Researcher: How does a nanobody grip a helical surface where charged side chains, many of them glutamates, lie among hydrophobic ones? That is the problem posed by this XRE family transcriptional regulator from Lachnospiraceae, or possibly one domain of it.

The target sequence is MSSYKKELNDFLREKMRSYRKEHAYSQEHMAEMIRIAPRSYFDQEHGKYGFSALSFVMFLLAFPEEEMMEMLGEIRALLGHTKKDEAARTL

The starting nanobody is EVQLVESGGGLVQPGGSLRLSCVGSGRLSRYSIMGWYRQAPGQEPEFLARIFYTVPPTYADSVKGRFTISRDLAKSTVYLQMDYLKPEDTAVYYCNARRIYGKGNAWGQGTQVTVSS

Modelled complex:
């Protein structure tokens, strides 16, 4: 299994959980915000399976522009690590 | 904004160990890069360690192999485990949080670490 899928899904799950807790939202509220069924949100937040591209886009759009760009920067740094930095880990 | 509070400093003998904690309050989740620095009197601040998600941590050569940075996301806490302490490790230790693109750094007030016989 590709390591980038696990790292990206772990990142997104933690971002969604943190966002939900920061705002004191229910899991049902989060599901409505990203337009998926509550059971699907529950399963994704608990790691049963990954987030769909639509779920990610809807979540990203919940942020103001500056926060959206910050999250994209984090994703770029994370995925660059999985591709470029594997050799650097031996240092 | 976020507030960082360091703890765990103190007096320790050479060869001893300490574990520093940095607890964040407020919007710590908005800060993806966490690190530790130190400053001894009359010297410039020195970078020690930095952590970013699953990327292997970065360490200054002066502490590599002796210090370990880690984080507990559930507790909003970053740690610095310091082993084999030396008198030259004596300094005020600061926790730092920053963003990828966003401006501004968050700093704690610092915690004193003193290594002497």
């Amino acid at each position: 299994m590709s390591s980038y899928k696990k790292e990206l899904n772990d990142f997104l799950r933690e971002k969604m959980r943190s966002y939900r807790k920061e705002h004191a939202y229910s899991q049902e509220h989060m599901a409505e915000m990203i337009r998926i069924a509550p059971r699907s949100y529950f399963d994704q937040e608990h790691g049963k399976y990954g987030f769909s591209a639509l779920s990610f886009v809807m979540f990203l759009l919940a942020f103001p522009e500056e926060e959206m760009m910050e999250m994209l920067g984090e994703i770029r740094a994370l995925l660059g690590h999985t591709k470029k930095d594997e050799a650097a880990r031996t240092l | 904004e976020v507030q960082l509070v360091e703890s765990g400093g103190g007096l320790v003998q050479p060869g001893g160990s300490l574990r520093l904690s940095c607890v964040g309050s407020g919007r710590l989740s908005r800060y993806s890069i966490m690190g530790w620095y130190r400053q001894a009197p009359g010297q410039e601040p020195e970078f020690l360690a930095r952590i970013f998600y699953t990327v292997p941590p970065t360490y200054a050569d002066s502490v590599k192999g002796r210090f370990t940075i880690s984080r507990d996301l559930a507790k909003s806490t970053v740690y610095l485990q310091m082993d084999y302490l030396k008198p030259e490790d004596t300094a005020v230790y600061y926790c730092n949080a920053r963003r990828i693109y966003g401006k501004g750094n968050a700093w704690g007030q610092g915690t004193q670490v003193t290594v002497s016989s």

Modeller: Burying a charge costs hydration, which a partner has to repay. All structures and outcomes here are computed, not measured, with each effect taken from a comparison of predicted interfaces. Numbering is sequential along each chain, not by an antibody scheme.

Researcher: The first candidate changes the binder's serine 32 to lysine, valine 55 to isoleucine and glycine 102 to aspartate. What happens?

Modeller: It scores below the starting design, which remains the current lead. Originally, Ser32 in CDR1 hydrogen-bonds to the target's Glu74, Val55 in CDR2 touches its His81, and the Gly102 backbone in CDR3 bonds to its Glu70. The candidate has no reliable pose, so the cause is unclear.

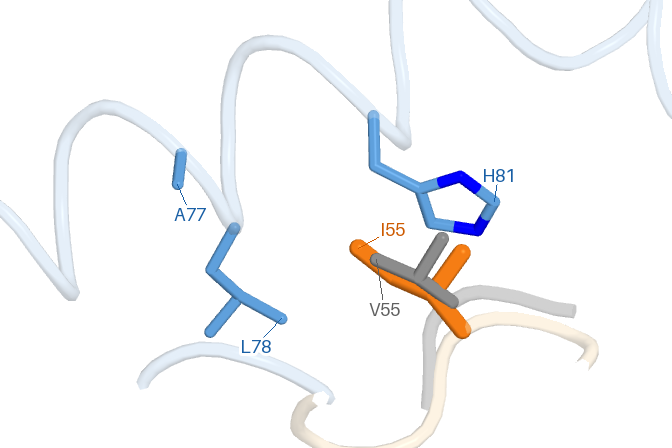
Valine 55 to isoleucine, overlaid on the earlier pose near Leu78 and His81, with the old side chain gray, the new orange and target residues blue. In every panel, a dashed line is a polar contact in that particular model; some don't hold up in repeat predictions, and the text doesn't count them.

Researcher: What about arginine 27 to tryptophan, serine 32 to aspartate and arginine 99 to serine?

Modeller: Predicted binding is reduced, again without a dependable pose. Arg27 in CDR1 and Arg99 in CDR3 form salt bridges with the target's Glu22 and Glu67, respectively. Removing both while adding an acid near Glu74 plausibly spoils the charge match.

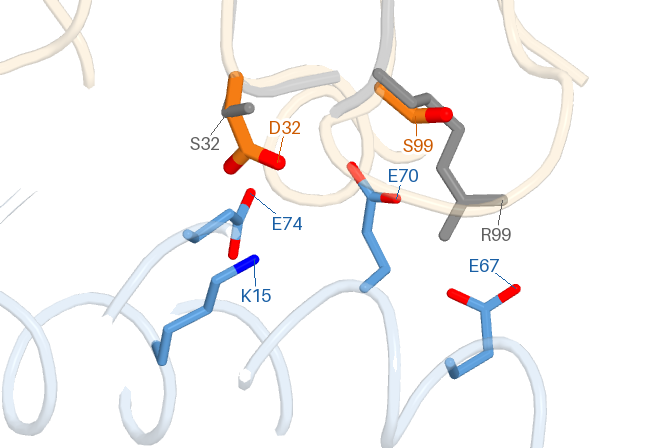
Arginine 99 to serine and serine 32 to aspartate, overlaid on the earlier pose near Glu67, Glu70 and Glu74.

Researcher: And serine 32 to arginine alone?

Modeller: That is predicted to impair binding, and the complex cannot be placed with confidence. Arginine complements the target's Glu74 in charge, but may be too long for the space serine occupies.

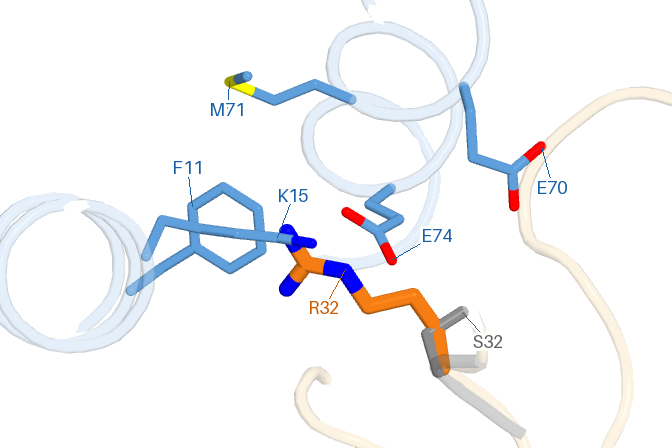
Serine 32 to arginine, overlaid on the earlier pose near Phe11, Glu70 and Glu74.

Researcher: How does proline 56 to arginine fare?

Modeller: It is predicted to improve binding and becomes the current lead. Pro56 in CDR2 only grazes the target's His81. Arginine reaches Glu7 for a salt bridge, hydrogen-bonds to His81 and the Leu78 backbone, and lies against both. Its length and charge probably let it connect these separate parts of the target.

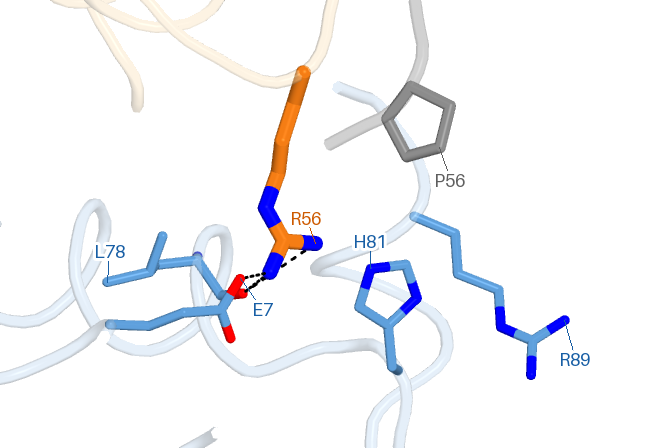
Proline 56 to arginine, with target residues Glu7, Leu78, His81 and Arg89.

Researcher: What of serine 29 to tyrosine, tyrosine 53 to phenylalanine and arginine 98 to glutamine?

Modeller: Predicted binding is improved, and all three are carried forward. Ser29 in CDR1 skims the target's Ser18 and Glu22, whereas tyrosine covers Lys15, Ser18, Tyr19 and Glu22, hydrogen-bonding to Glu22 and, through the backbone, Lys15. In CDR2, Phe53 gives up tyrosine's bonds to Lys15 and Glu74, keeps Phe11 and adds Glu14. Position 98 has no lasting contact either way. The broader coverage at 29 may explain the gain, but no replacement is isolated.

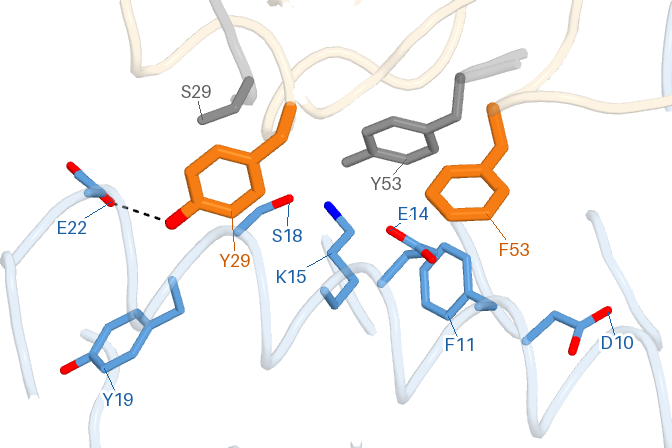
Tyrosine 53 to phenylalanine and serine 29 to tyrosine, with Phe11, Glu14, Lys15, Tyr19 and Glu22.

Researcher: Take arginine 56 to tyrosine, proline 57 to serine and arginine 99 to methionine.

Modeller: This scores far below the current lead and yields no trustworthy pose. Pro57 has no regular contact, but Arg56 pairs with the target's Glu7, and Arg99 with Glu67 and Glu70. Neutral side chains cannot make those salt bridges, a likely reason for the drop.

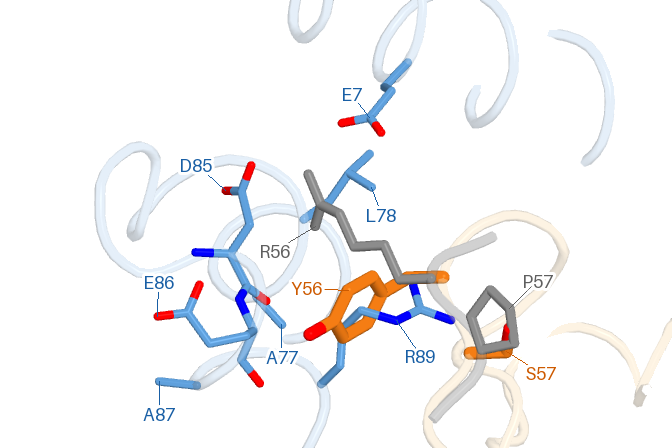
Arginine 56 to tyrosine and proline 57 to serine, overlaid on the earlier pose near Glu7, Leu78 and Arg89.

Researcher: What does arginine 30 to histidine do?

Modeller: It is predicted to diminish binding sharply. Arg30 in CDR1 bridges the target's Glu22 and Glu67. Histidine, shorter and mostly neutral, touches Phe63 and hydrogen-bonds to Glu67 but forms no salt bridge. The binder's Arg27 also loses its bridge to Glu22, and Arg99 its bridge to Glu67, suggesting that Arg30 supports a wider network.

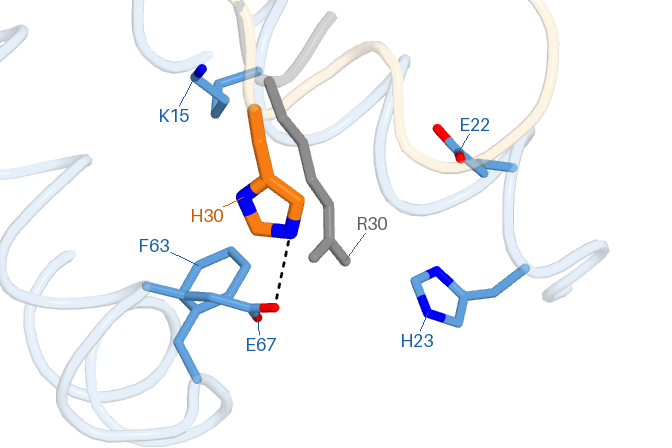
Arginine 30 to histidine, with target residues Glu22, Phe63 and Glu67.

Researcher: And serine 32 to glycine?

Modeller: Predicted binding is reduced. Glycine bonds to the target's Glu74 through its backbone, but the pose moves and the binder's Phe52 loses Glu74 and Leu78. Since arginine also scores lower here, serine seems to offer both a suitable size and a useful hydroxyl.

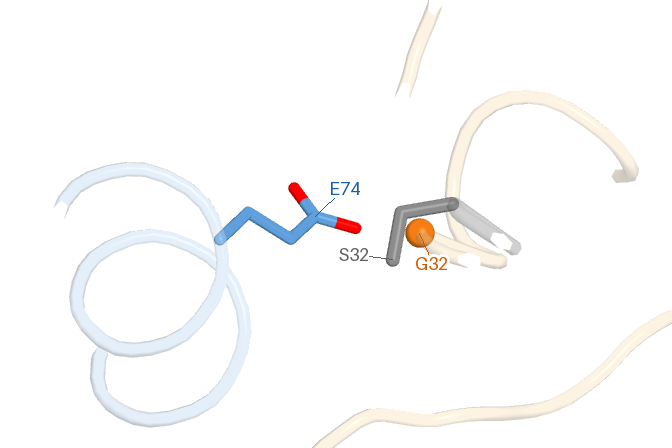
Serine 32 to glycine, beside the target's Glu74.

Researcher: Consider arginine 27 to valine, serine 32 to alanine and tyrosine 101 to valine.

Modeller: They are predicted to impair binding severely, and no convincing pose emerges. The new side chains cannot supply Arg27's salt bridge to the target's Glu22, Ser32's hydrogen bond to Glu74, or the bond from CDR3's Tyr101 to Arg76. Any of these losses could contribute.

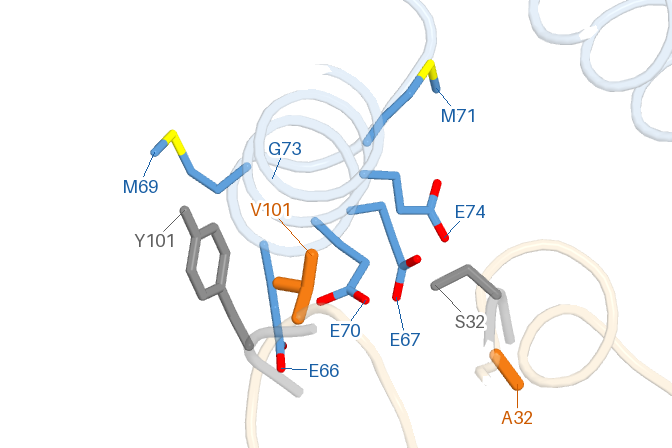
Tyrosine 101 to valine and serine 32 to alanine, overlaid on the earlier pose near Met69, Gly73 and Glu74.

Researcher: How about tyrosine 29 to threonine, phenylalanine 52 to aspartate and arginine 99 to glutamate?

Modeller: Predicted binding is greatly reduced, with the pose unresolved. The Tyr29 ring goes, as does that of Phe52 in CDR2, which rests on the target's Glu74, Ala77 and Leu78. Glu99 would also face Glu67 and Glu70, probably turning attraction into repulsion.

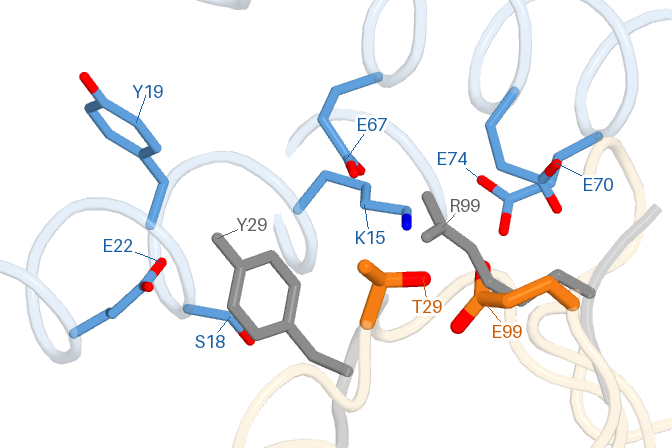
Tyrosine 29 to threonine and arginine 99 to glutamate, overlaid on the earlier pose near Tyr19, Glu22, Glu67 and Glu70.

Researcher: And isoleucine 33 to methionine, phenylalanine 53 to tyrosine and arginine 56 to glutamate?

Modeller: The candidate scores far below the current lead. In a shifted pose, CDR1's position 33 loses the target's Leu91, Tyr53 regains its bonds to Lys15 and Glu74, and Glu56 holds nothing. Tyr53 is present in an earlier lead, so I suspect the charge reversal near Glu7, though it is not isolated.

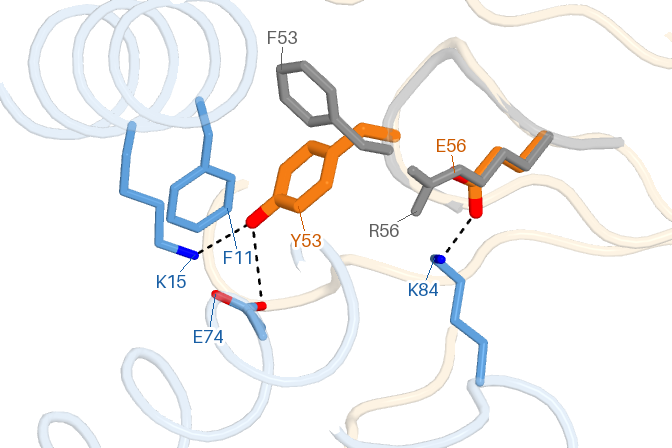
Arginine 56 to glutamate and phenylalanine 53 to tyrosine, with the old binder overlaid on the new pose near Phe11, Lys15 and Glu74.

Researcher: What follows from tyrosine 29 to glutamate, valine 55 to isoleucine and glycine 102 to glutamate?

Modeller: They are predicted to diminish binding. Glu29 keeps none of tyrosine's contacts, and Glu102 only brushes the target's Glu70, losing the backbone bond. The binder repositions, with Ile55 meeting Glu7. Both new acids may be repelled by nearby target glutamates.

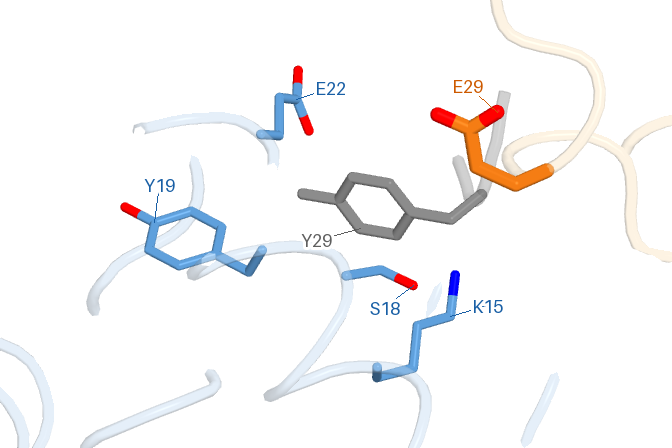
Tyrosine 29 to glutamate, with Lys15, Ser18, Tyr19 and Glu22.

Researcher: What about isoleucine 100 to valine, tyrosine 101 to arginine and glycine 102 to leucine?

Modeller: This scores above the current lead and takes its place. All three CDR3 positions keep their backbone bonds to the target's Glu70, and Val100 still covers Gly73 and Glu74. Arg101 loses the bond to Arg76 but adds contact with Glu70, while Leu102 settles against Glu66 and Glu70. Extra packing and positive charge could both help.

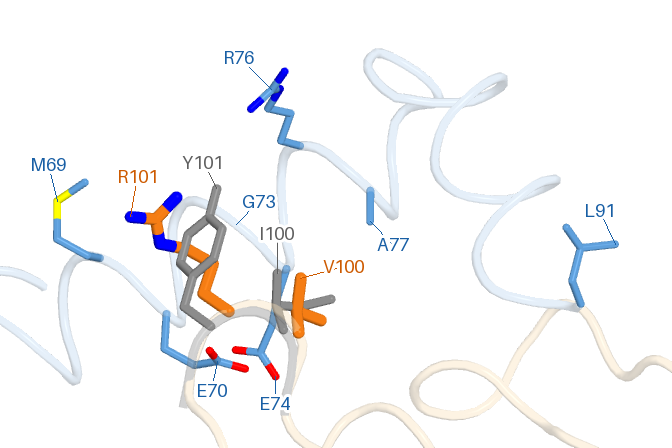
Tyrosine 101 to arginine and isoleucine 100 to valine, with Met69, Glu70, Gly73, Glu74 and Arg76.

Researcher: And glycine 26 to serine, glycine 104 to aspartate and asparagine 105 to glutamate?

Modeller: These are predicted to boost binding, so they join the current lead. Ser26 in CDR1 gains just a glancing touch on the target's Glu22, and CDR3 positions 104 and 105 have no persistent contact before or after. The contacts do not explain the gain.

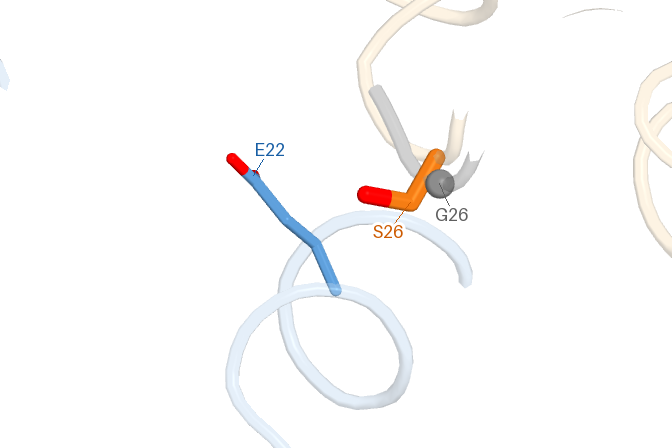
Glycine 26 to serine, near the target's Glu22.

Researcher: How does arginine 50 to tyrosine compare?

Modeller: Predicted binding is essentially unchanged, so Arg50 stays. This CDR2 arginine has no steady partner, and tyrosine's new contact with the target's Ala87 apparently adds little.

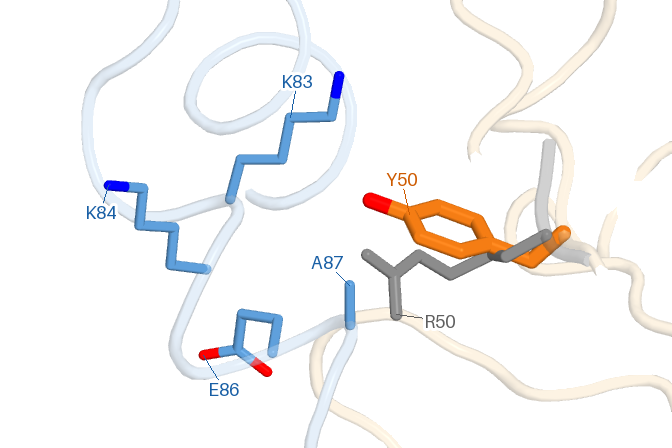
Arginine 50 to tyrosine, with Lys83, Lys84, Glu86 and Ala87.

Researcher: Take serine 26 to methionine, isoleucine 33 to valine and leucine 102 to phenylalanine.

Modeller: Together they score far below the current lead. Met26 leans on the target's Glu22, Val33 grazes Ala88, and Phe102 keeps leucine's contacts. The binder's Phe53 loses Lys15, but that hardly accounts for so large a drop.

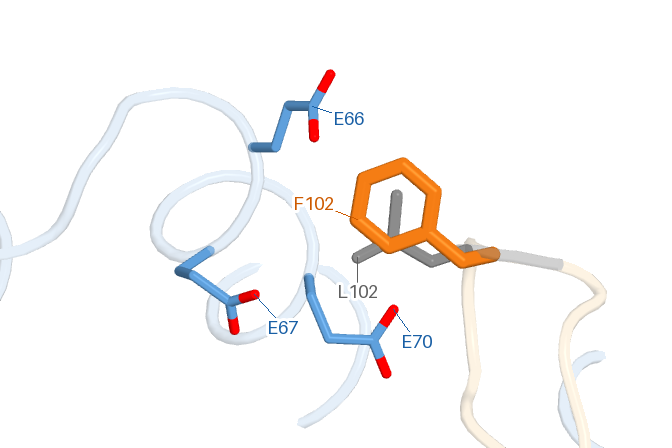
Leucine 102 to phenylalanine, with Glu66, Glu67 and Glu70.

Researcher: What of phenylalanine 52 to tyrosine, arginine 99 to tyrosine and leucine 102 to tyrosine?

Modeller: Predicted binding is much reduced. Tyr52 bonds to the target's Gly73 backbone but leaves Glu74 and Leu78. Tyr99 trades salt bridges for a hydrogen bond to Glu67, and Tyr102 loses Glu70. The pose slides, separating the binder's Arg56 from Glu7. The new hydrogen bonds seem poor compensation.

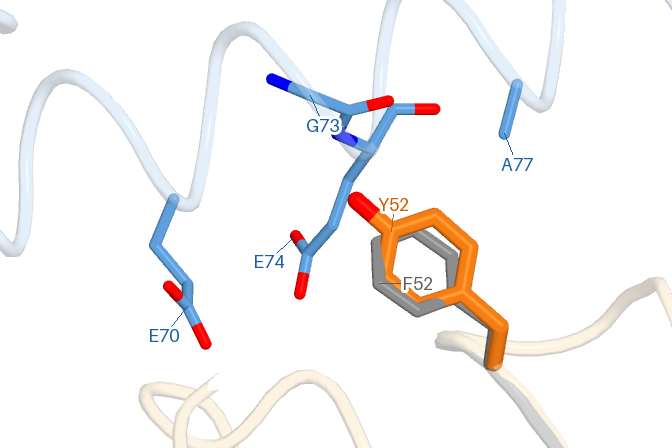
Phenylalanine 52 to tyrosine, with the old binder overlaid on the new pose near Gly73, Glu74 and Ala77.

Researcher: And phenylalanine 53 to proline?

Modeller: It is predicted to impair binding heavily, leaving no credible pose. Phe53 lies against the target's Phe11, Glu14 and Lys15. Proline lacks the aromatic face that both phenylalanine and tyrosine present, and may also distort CDR2.

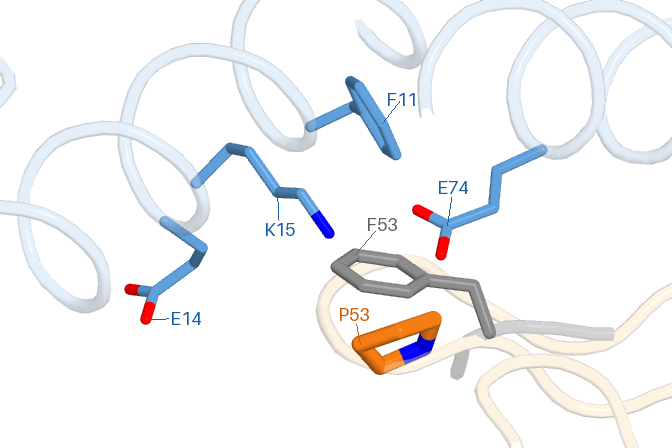
Phenylalanine 53 to proline, with Phe11, Glu14, Lys15 and Glu74.

Researcher: Which design comes out best overall?

Modeller: The current lead, formed when Ser26, Asp104 and Glu105 join the earlier accepted replacements. It scores far above the start, with a confidently predicted interface.

Its sequence is EVQLVESGGGLVQPGGSLRLSCVGSSRLYRYSIMGWYRQAPGQEPEFLARIFFTVRPTYADSVKGRFTISRDLAKSTVYLQMDYLKPEDTAVYYCNAQRVRLKDEAWGQGTQVTVSS

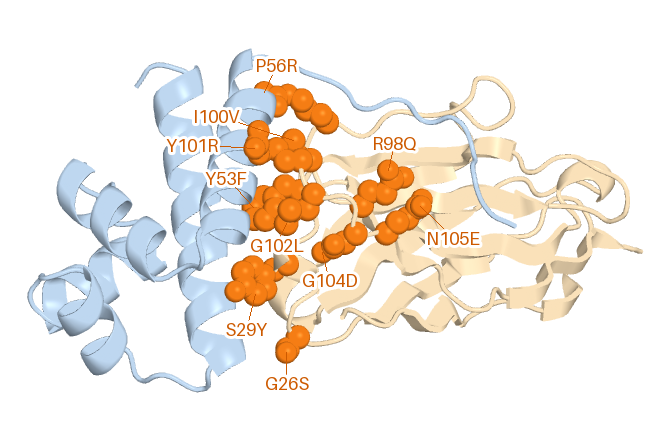
The final complex, with the target pale blue, the binder pale orange and side chains that differ from the start as orange spheres.

Researcher: So what does this target want from a binder?

Modeller: The predictions favor arginines that reach its glutamates: binder position 30 for Glu22 and Glu67, and 56 for Glu7, with less direct evidence for 27 at Glu22 and 99 at Glu67 and Glu70. They favor a small hydroxyl at 32 beside Glu74 and aromatic rings at 29, 52 and 53, covering Lys15 to Glu22, Ala77 and Leu78, and Phe11, respectively. The binder's Val100, Arg101 and Leu102, supported as a group, hold Glu70 through their backbone and cover the surrounding helix.

They argue against removing those arginines or rings, enlarging or stripping Ser32, and placing acids directly opposite target glutamates, though acids away from the interface, at 104 and 105, appear tolerated.